Interviewer: The target is a cytoplasmic protein from Bacillota, or possibly one domain of it: MNSQLFPIGAIVILKEGTKKLMIFGRKQQVETDEVRKFDYIGCLYPEGYINPDFTYLFNHDDIQEVVSTGYEDQEERTFQENVLSKI

The starting nanobody, numbered sequentially along its chain, is: EVQLVESGGGVVQPGRSLRLSCAASGFTLGARAMHWVRQAPGKGLEWIGNIDLWGNTDYNPSLKSLVTISRDDSTNTLYLQMNSLRAEDTAIYYCARDRYGLPSGDIGGFDYWGKGTLVTVSS

Designer: Every structure and binding outcome here is computed rather than measured.

Interviewer: The first design is A31R/N56Y. What do the original residues touch, and what happens?

Designer: In CDR1, A31 rests against target F54, and its backbone hydrogen-bonds to target Y56. In CDR2, N56 hydrogen-bonds to the backbone of target E16. Predicted affinity decreases sharply, and no reliable binding pose emerges. Either larger side chain might be hard to accommodate. The starting sequence remains the baseline.

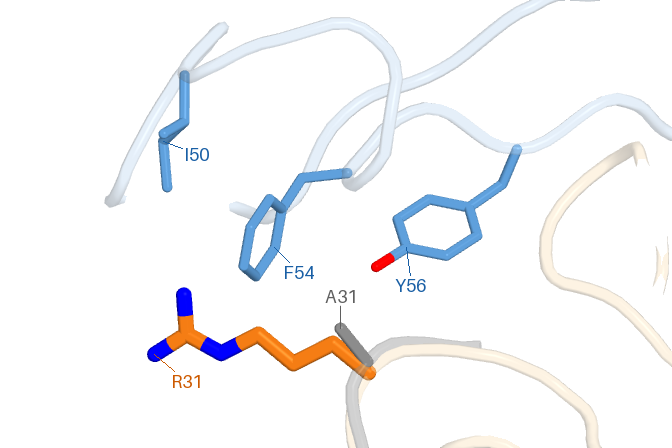
A31R overlaid on the earlier pose near target I50, F54 and Y56, with the old side chain gray, the new one orange and target residues blue. Throughout, dashed lines are the polar contacts of just the one model drawn; the text counts only contacts that most of the models share.

Interviewer: What about L102I, at a CDR3 leucine lying against target Y56 and F58?

Designer: Computed binding is essentially unchanged, so leucine stays. Isoleucine keeps the contact with target Y56 and trades F58 for L14, probably exchanging one hydrophobic contact for a comparable one.

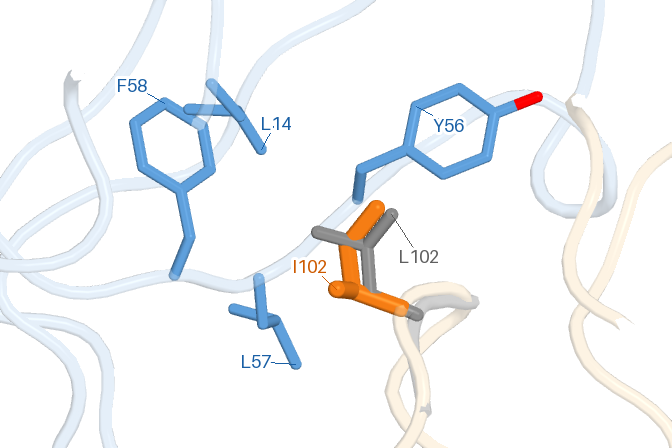
L102I beside target L14, Y56, L57 and F58.

Interviewer: Y100 in CDR3 contacts target V30, R36, F38 and L57, and shares a backbone-to-backbone hydrogen bond with L57. What does Y100Q do?

Designer: It is predicted to weaken binding severely, leaving the nanobody without a convincing placement. Glutamine offers the same backbone groups, which suggests that the broad aromatic side chain is what holds the loop against this patch.

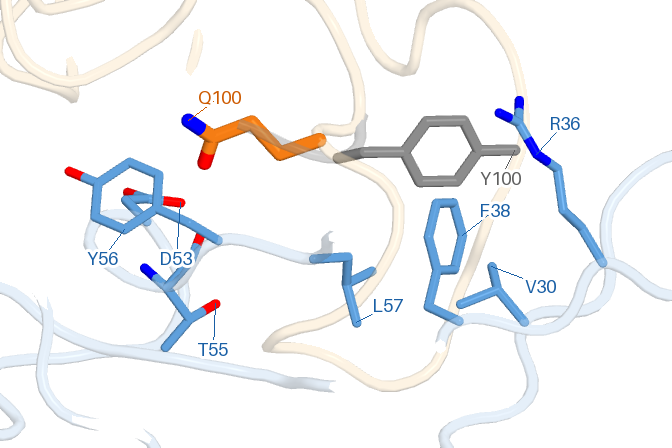
Y100Q overlaid on the earlier pose, among target V30, R36, F38 and L57.

Interviewer: And R32N? That CDR1 arginine leans on target D53 and hydrogen-bonds to the backbone of P52, D53 and T55.

Designer: Computed binding goes far down, with no dependable pose. Asparagine can donate hydrogen bonds too, but it is neutral and probably too short to reach the carbonyls that arginine spans.

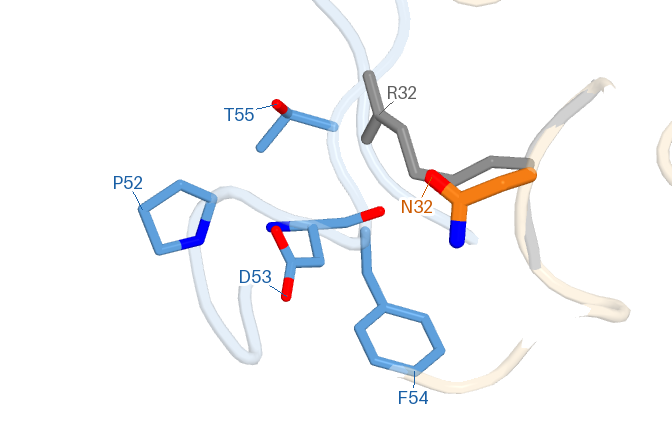
R32N overlaid on the earlier pose, next to target P52, D53, F54 and T55.

Interviewer: How does A31F/G108D fare? A31 sits on target F54, while G108 in CDR3 only grazes target T32.

Designer: The pair is predicted to improve binding and becomes the baseline. F31 keeps alanine's contacts, including the backbone bond to target Y56, and also reaches target L44. D108 lies near the like charges of target D33 and E34, and binder R32 loses its bond to target T55. The added hydrophobic packing plausibly outweighs those costs, though this design cannot separate the two mutations.

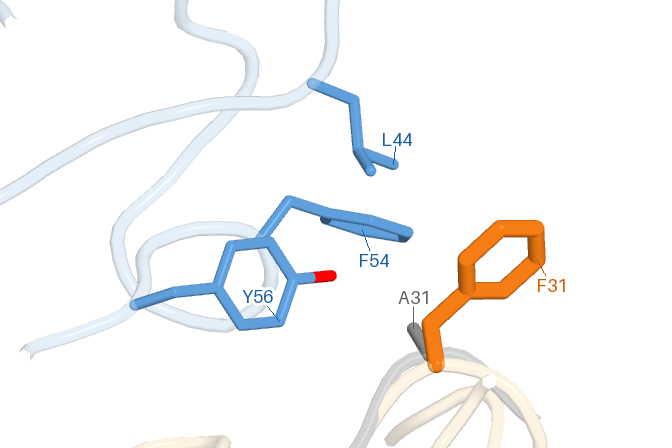
A31F with target L44, F54 and Y56.

Interviewer: W54Y/Y100N changes the CDR2 tryptophan lying over target L14, G17 and K19, together with the tyrosine on the patch around target F38. What follows?

Designer: It scores far below the new baseline, and its placement is uncertain. Losing the ring at binder position 100 would echo Y100Q, but this pair alone leaves the effect of W54Y open.

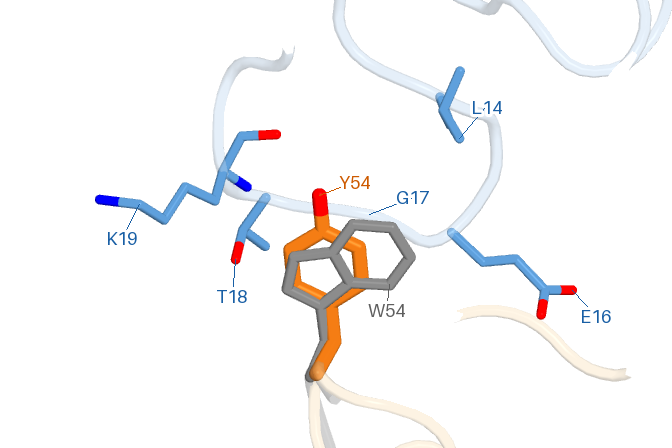
W54Y overlaid on the earlier pose, near target L14, G17, T18 and K19.

Interviewer: In R32K/N56T, both original residues bond to the target backbone, R32 at P52 and D53, and N56 at E16. What is the prediction?

Designer: Predicted affinity decreases greatly, and no pose is trustworthy. Lysine keeps the charge but lacks arginine's flat array of hydrogen-bond donors, while threonine has less reach than asparagine. Either difference could be responsible.

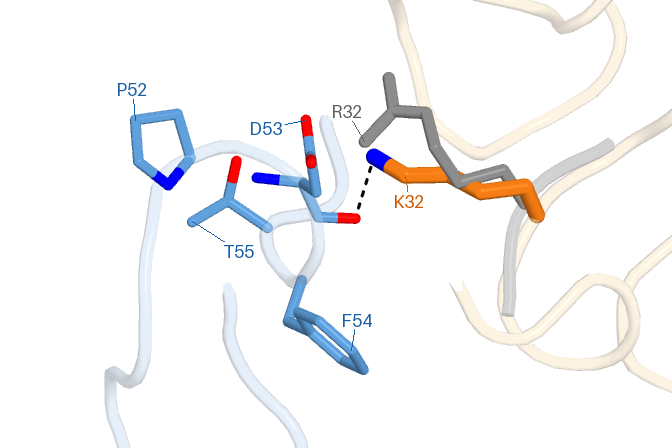
R32K alongside target P52, D53, F54 and T55.

Interviewer: What does W54F do where the tryptophan covers target L14, G17 and K19?

Designer: It scores about level with the baseline and is not carried forward. The phenylalanine lies against target G17, T18 and K19, while binder L102 picks up target L14. A smaller ring seems sufficient to cover this loop.

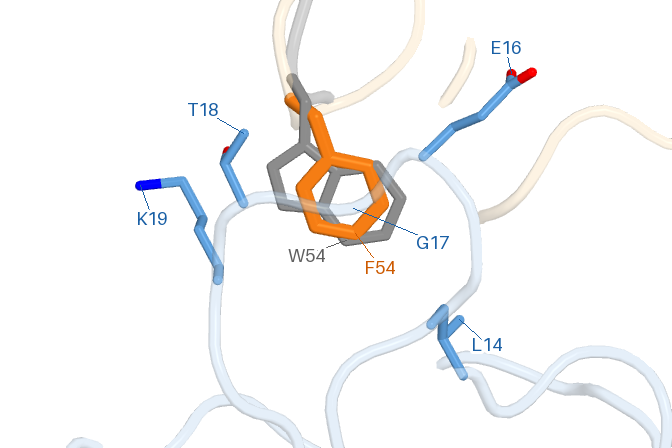
W54F facing target L14, G17, T18 and K19.

Interviewer: Consider N56V/R99T. N56 bonds to the backbone of target E16, and R99 in CDR3 rests on target T32.

Designer: Together they are predicted to impair binding badly, with no credible pose. Valine's side chain cannot form that hydrogen bond, and threonine may fall short of target T32. Every design altering N56 so far does poorly, but each carries a second mutation.

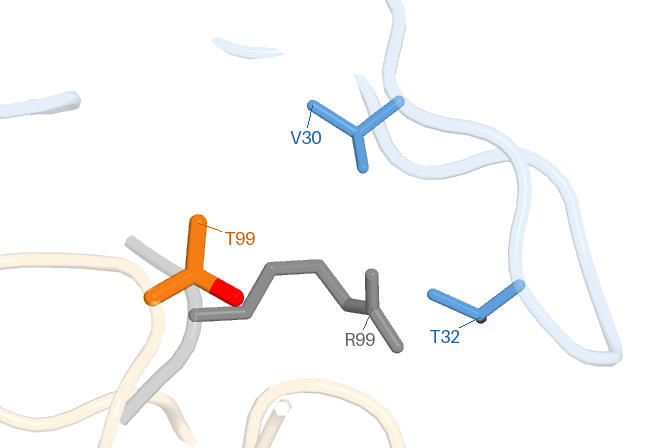
R99T overlaid on the earlier pose, by target V30 and T32.

Interviewer: F31W/R32K alters neighbors, one against target L44 and F54, the other bonded to target P52 and D53. How does it compare?

Designer: Computed binding goes down steeply, and the contacts cannot be read reliably. R32K now appears in two poorly scoring designs, which hints that positive charge alone is insufficient, although tryptophan may also be too bulky.

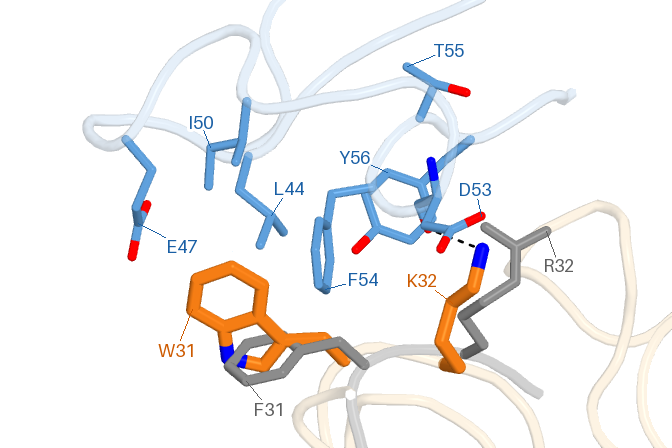
F31W/R32K near target L44, D53, F54 and Y56.

Interviewer: What about W54Y alone, at the contact with target L14, G17 and K19?

Designer: Predicted affinity holds roughly steady, and the baseline keeps tryptophan. Like phenylalanine, tyrosine settles against target G17, T18 and K19. That points to Y100N as the likely cause of the loss in W54Y/Y100N.

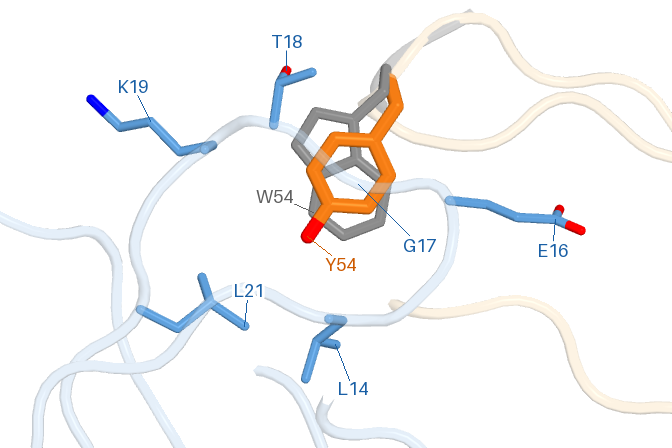
W54Y with target L14, G17, T18, K19 and L21.

Interviewer: S104 in CDR3 makes only glancing contact with target R36. What happens with S104H?

Designer: It is predicted to strengthen binding, so it joins A31F/G108D in the baseline. Histidine lies against target F38 and hydrogen-bonds to the backbone of target L57. Its compact ring contains polar nitrogens, so it probably supplies both packing and a directed bond where serine is too short.

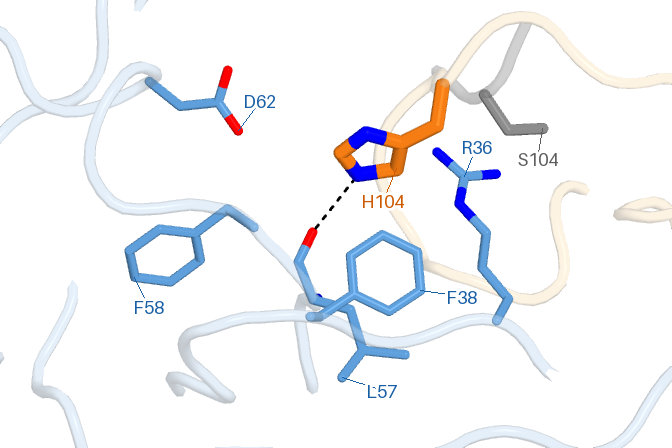
S104H among target R36, F38, L57 and F58.

Interviewer: How does W54S behave in place of the ring on target L14, G17 and K19?

Designer: That design scores far below the baseline. Serine only brushes target G17 and T18, and binder R32 loses its bond to the backbone of target P52. Since phenylalanine and tyrosine are tolerated, this site seems to need a broad side chain, with the particular ring mattering little.

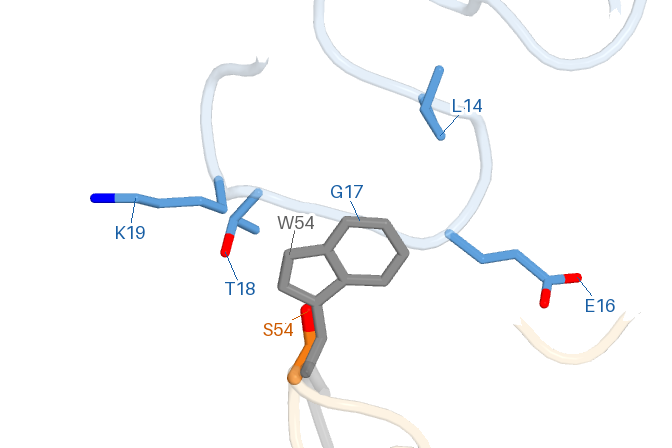
W54S opposite target L14, G17, T18 and K19.

Interviewer: And H104D, replacing the histidine that meets target F38 and L57?

Designer: Predicted affinity decreases substantially. Aspartate forms a salt bridge with target R36 but gives up both histidine contacts. Binder D106 already pairs with that arginine in the baseline, so another acid may add too little to compensate.

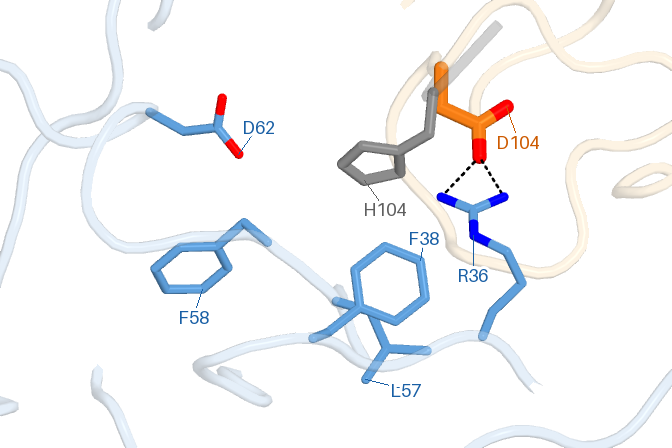
H104D near target R36, F38, L57 and D62.

Interviewer: F110 in CDR3 has no consistent contact with the target. What does F110L change?

Designer: Computed binding stays about the same, and phenylalanine is retained. Leucine makes no lasting contact either, which fits a position that contributes little directly to the interface.

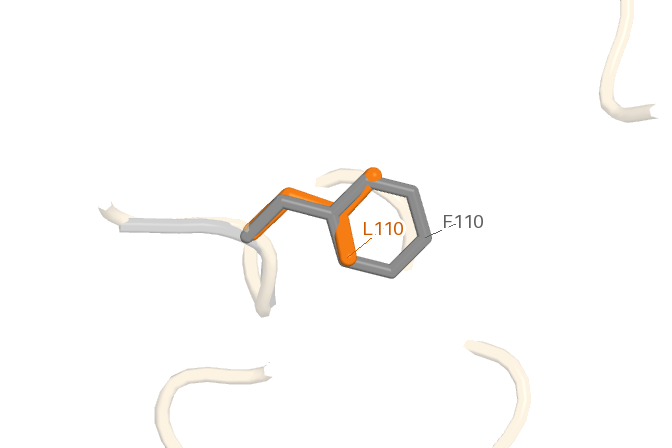
F110L, with no target residue close enough to be drawn.

Interviewer: Y100I puts a branched hydrophobic residue where tyrosine now touches target V30, F38 and L57. What is the result?

Designer: It is predicted to impair binding heavily, and no well-defined pose remains. With glutamine and asparagine designs also scoring poorly, the likely requirement is tyrosine's size and flat shape, which hydrophobicity alone does not replace.

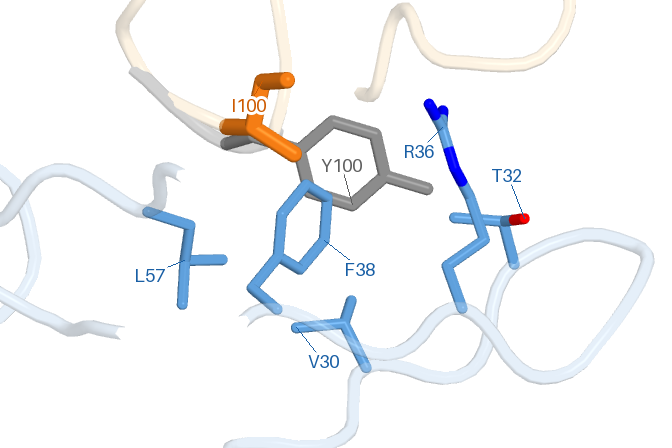
Y100I beside target V30, R36, F38 and L57.

Interviewer: What about L53S/H104I? L53 in CDR2 contacts target Y56, while H104 engages target F38 and L57.

Designer: Computed binding goes down a long way, with the nanobody's position unresolved. Serine offers less hydrophobic surface, and isoleucine cannot make histidine's side-chain hydrogen bond. Either loss, or both, could explain it.

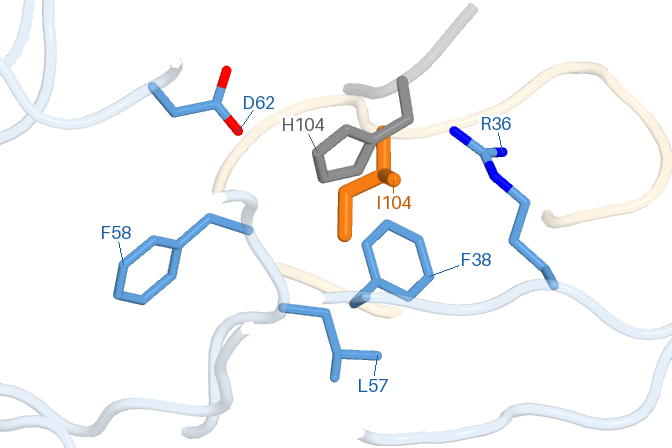
H104I overlaid on the earlier pose, near target F38, L57 and F58.

Interviewer: In F27Y/F31N, the CDR1 residue F27 just skims target D53, and F31 sits against target L44 and F54. How does it score?

Designer: It scores below the baseline, plainly though not drastically. Y27 still hardly reaches target D53. N31 keeps target F54 and the backbone bond to Y56 but loses L44. That supports a role for hydrophobic packing at position 31, without excluding a cost from F27Y.

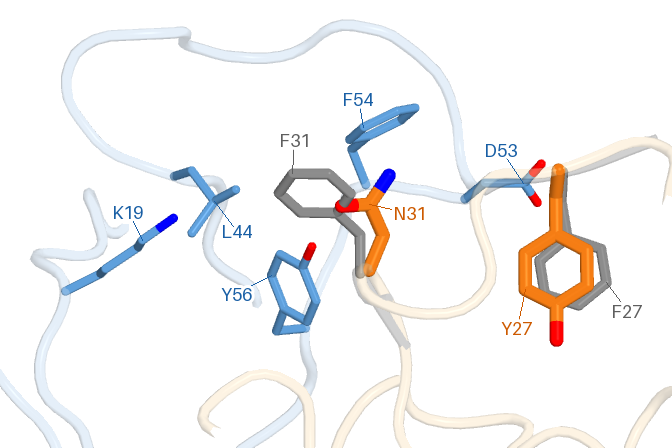
F27Y/F31N with target L44, D53, F54 and Y56.

Interviewer: F31A/H104Y replaces the phenylalanine on target L44 and F54, and the histidine on target F38 and L57. What happens?

Designer: The combination is predicted to weaken binding greatly. A31 loses target L44. Y104 contacts target F38 and F58 and hydrogen-bonds to D62 instead of the L57 backbone. Elsewhere, binder T28 gains contact with target F54, while binder D106 loses its salt bridge to target R36. The new contacts apparently fail to replace the old, though neither mutation can be singled out.

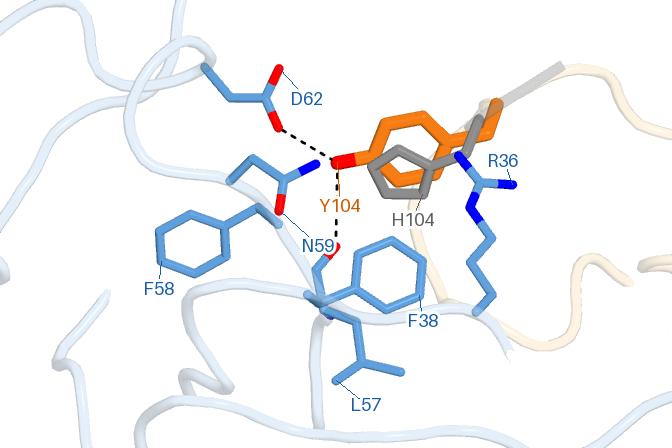
H104Y among target R36, F38, L57, F58 and D62.

Interviewer: Which design comes out best overall?

Designer: A31F/S104H/G108D scores far above the start, with moderate confidence in its predicted interface. Its sequence is: EVQLVESGGGVVQPGRSLRLSCAASGFTLGFRAMHWVRQAPGKGLEWIGNIDLWGNTDYNPSLKSLVTISRDDSTNTLYLQMNSLRAEDTAIYYCARDRYGLPHGDIDGFDYWGKGTLVTVSS

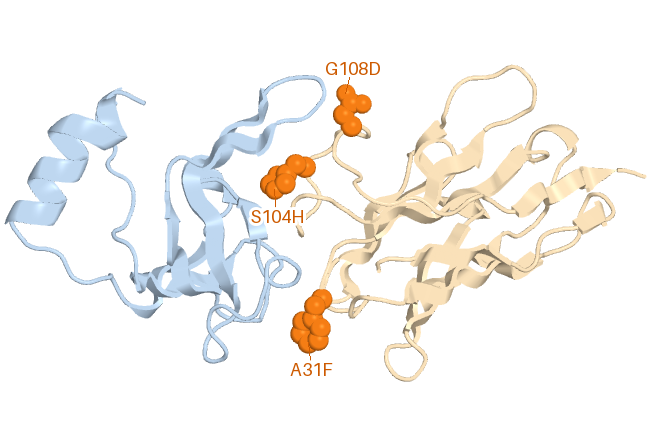
The whole final complex, with the target pale blue, the binder pale orange and the side chains of A31F/S104H/G108D as orange spheres.

Interviewer: So what does this target want from a binder?

Designer: The predictions favor rings against its hydrophobic patches, combined with hydrogen bonds to its exposed backbone. The clearest cases are binder Y100 on target V30, F38 and L57; binder R32 reaching the target backbone around D53; and binder H104 linking target F38 and L57. Binder position 54 favors an aromatic residue, with tryptophan, phenylalanine and tyrosine about equal.

Paired mutations give less direct support for binder F31 against target L44 and F54, binder N56 bonded to target E16, and binder L53 on target Y56. Position 102 accepts leucine or isoleucine. Binder R97 and D106 form modelled salt bridges with target D53 and R36, respectively, but no design mutates them.

The predictions argue against shortening R32, removing the rings at 54 or 100, or trading the contacts of H104 for a salt bridge. Nor do they establish a preference for D108, which arrives together with F31 and sits beside acidic target residues.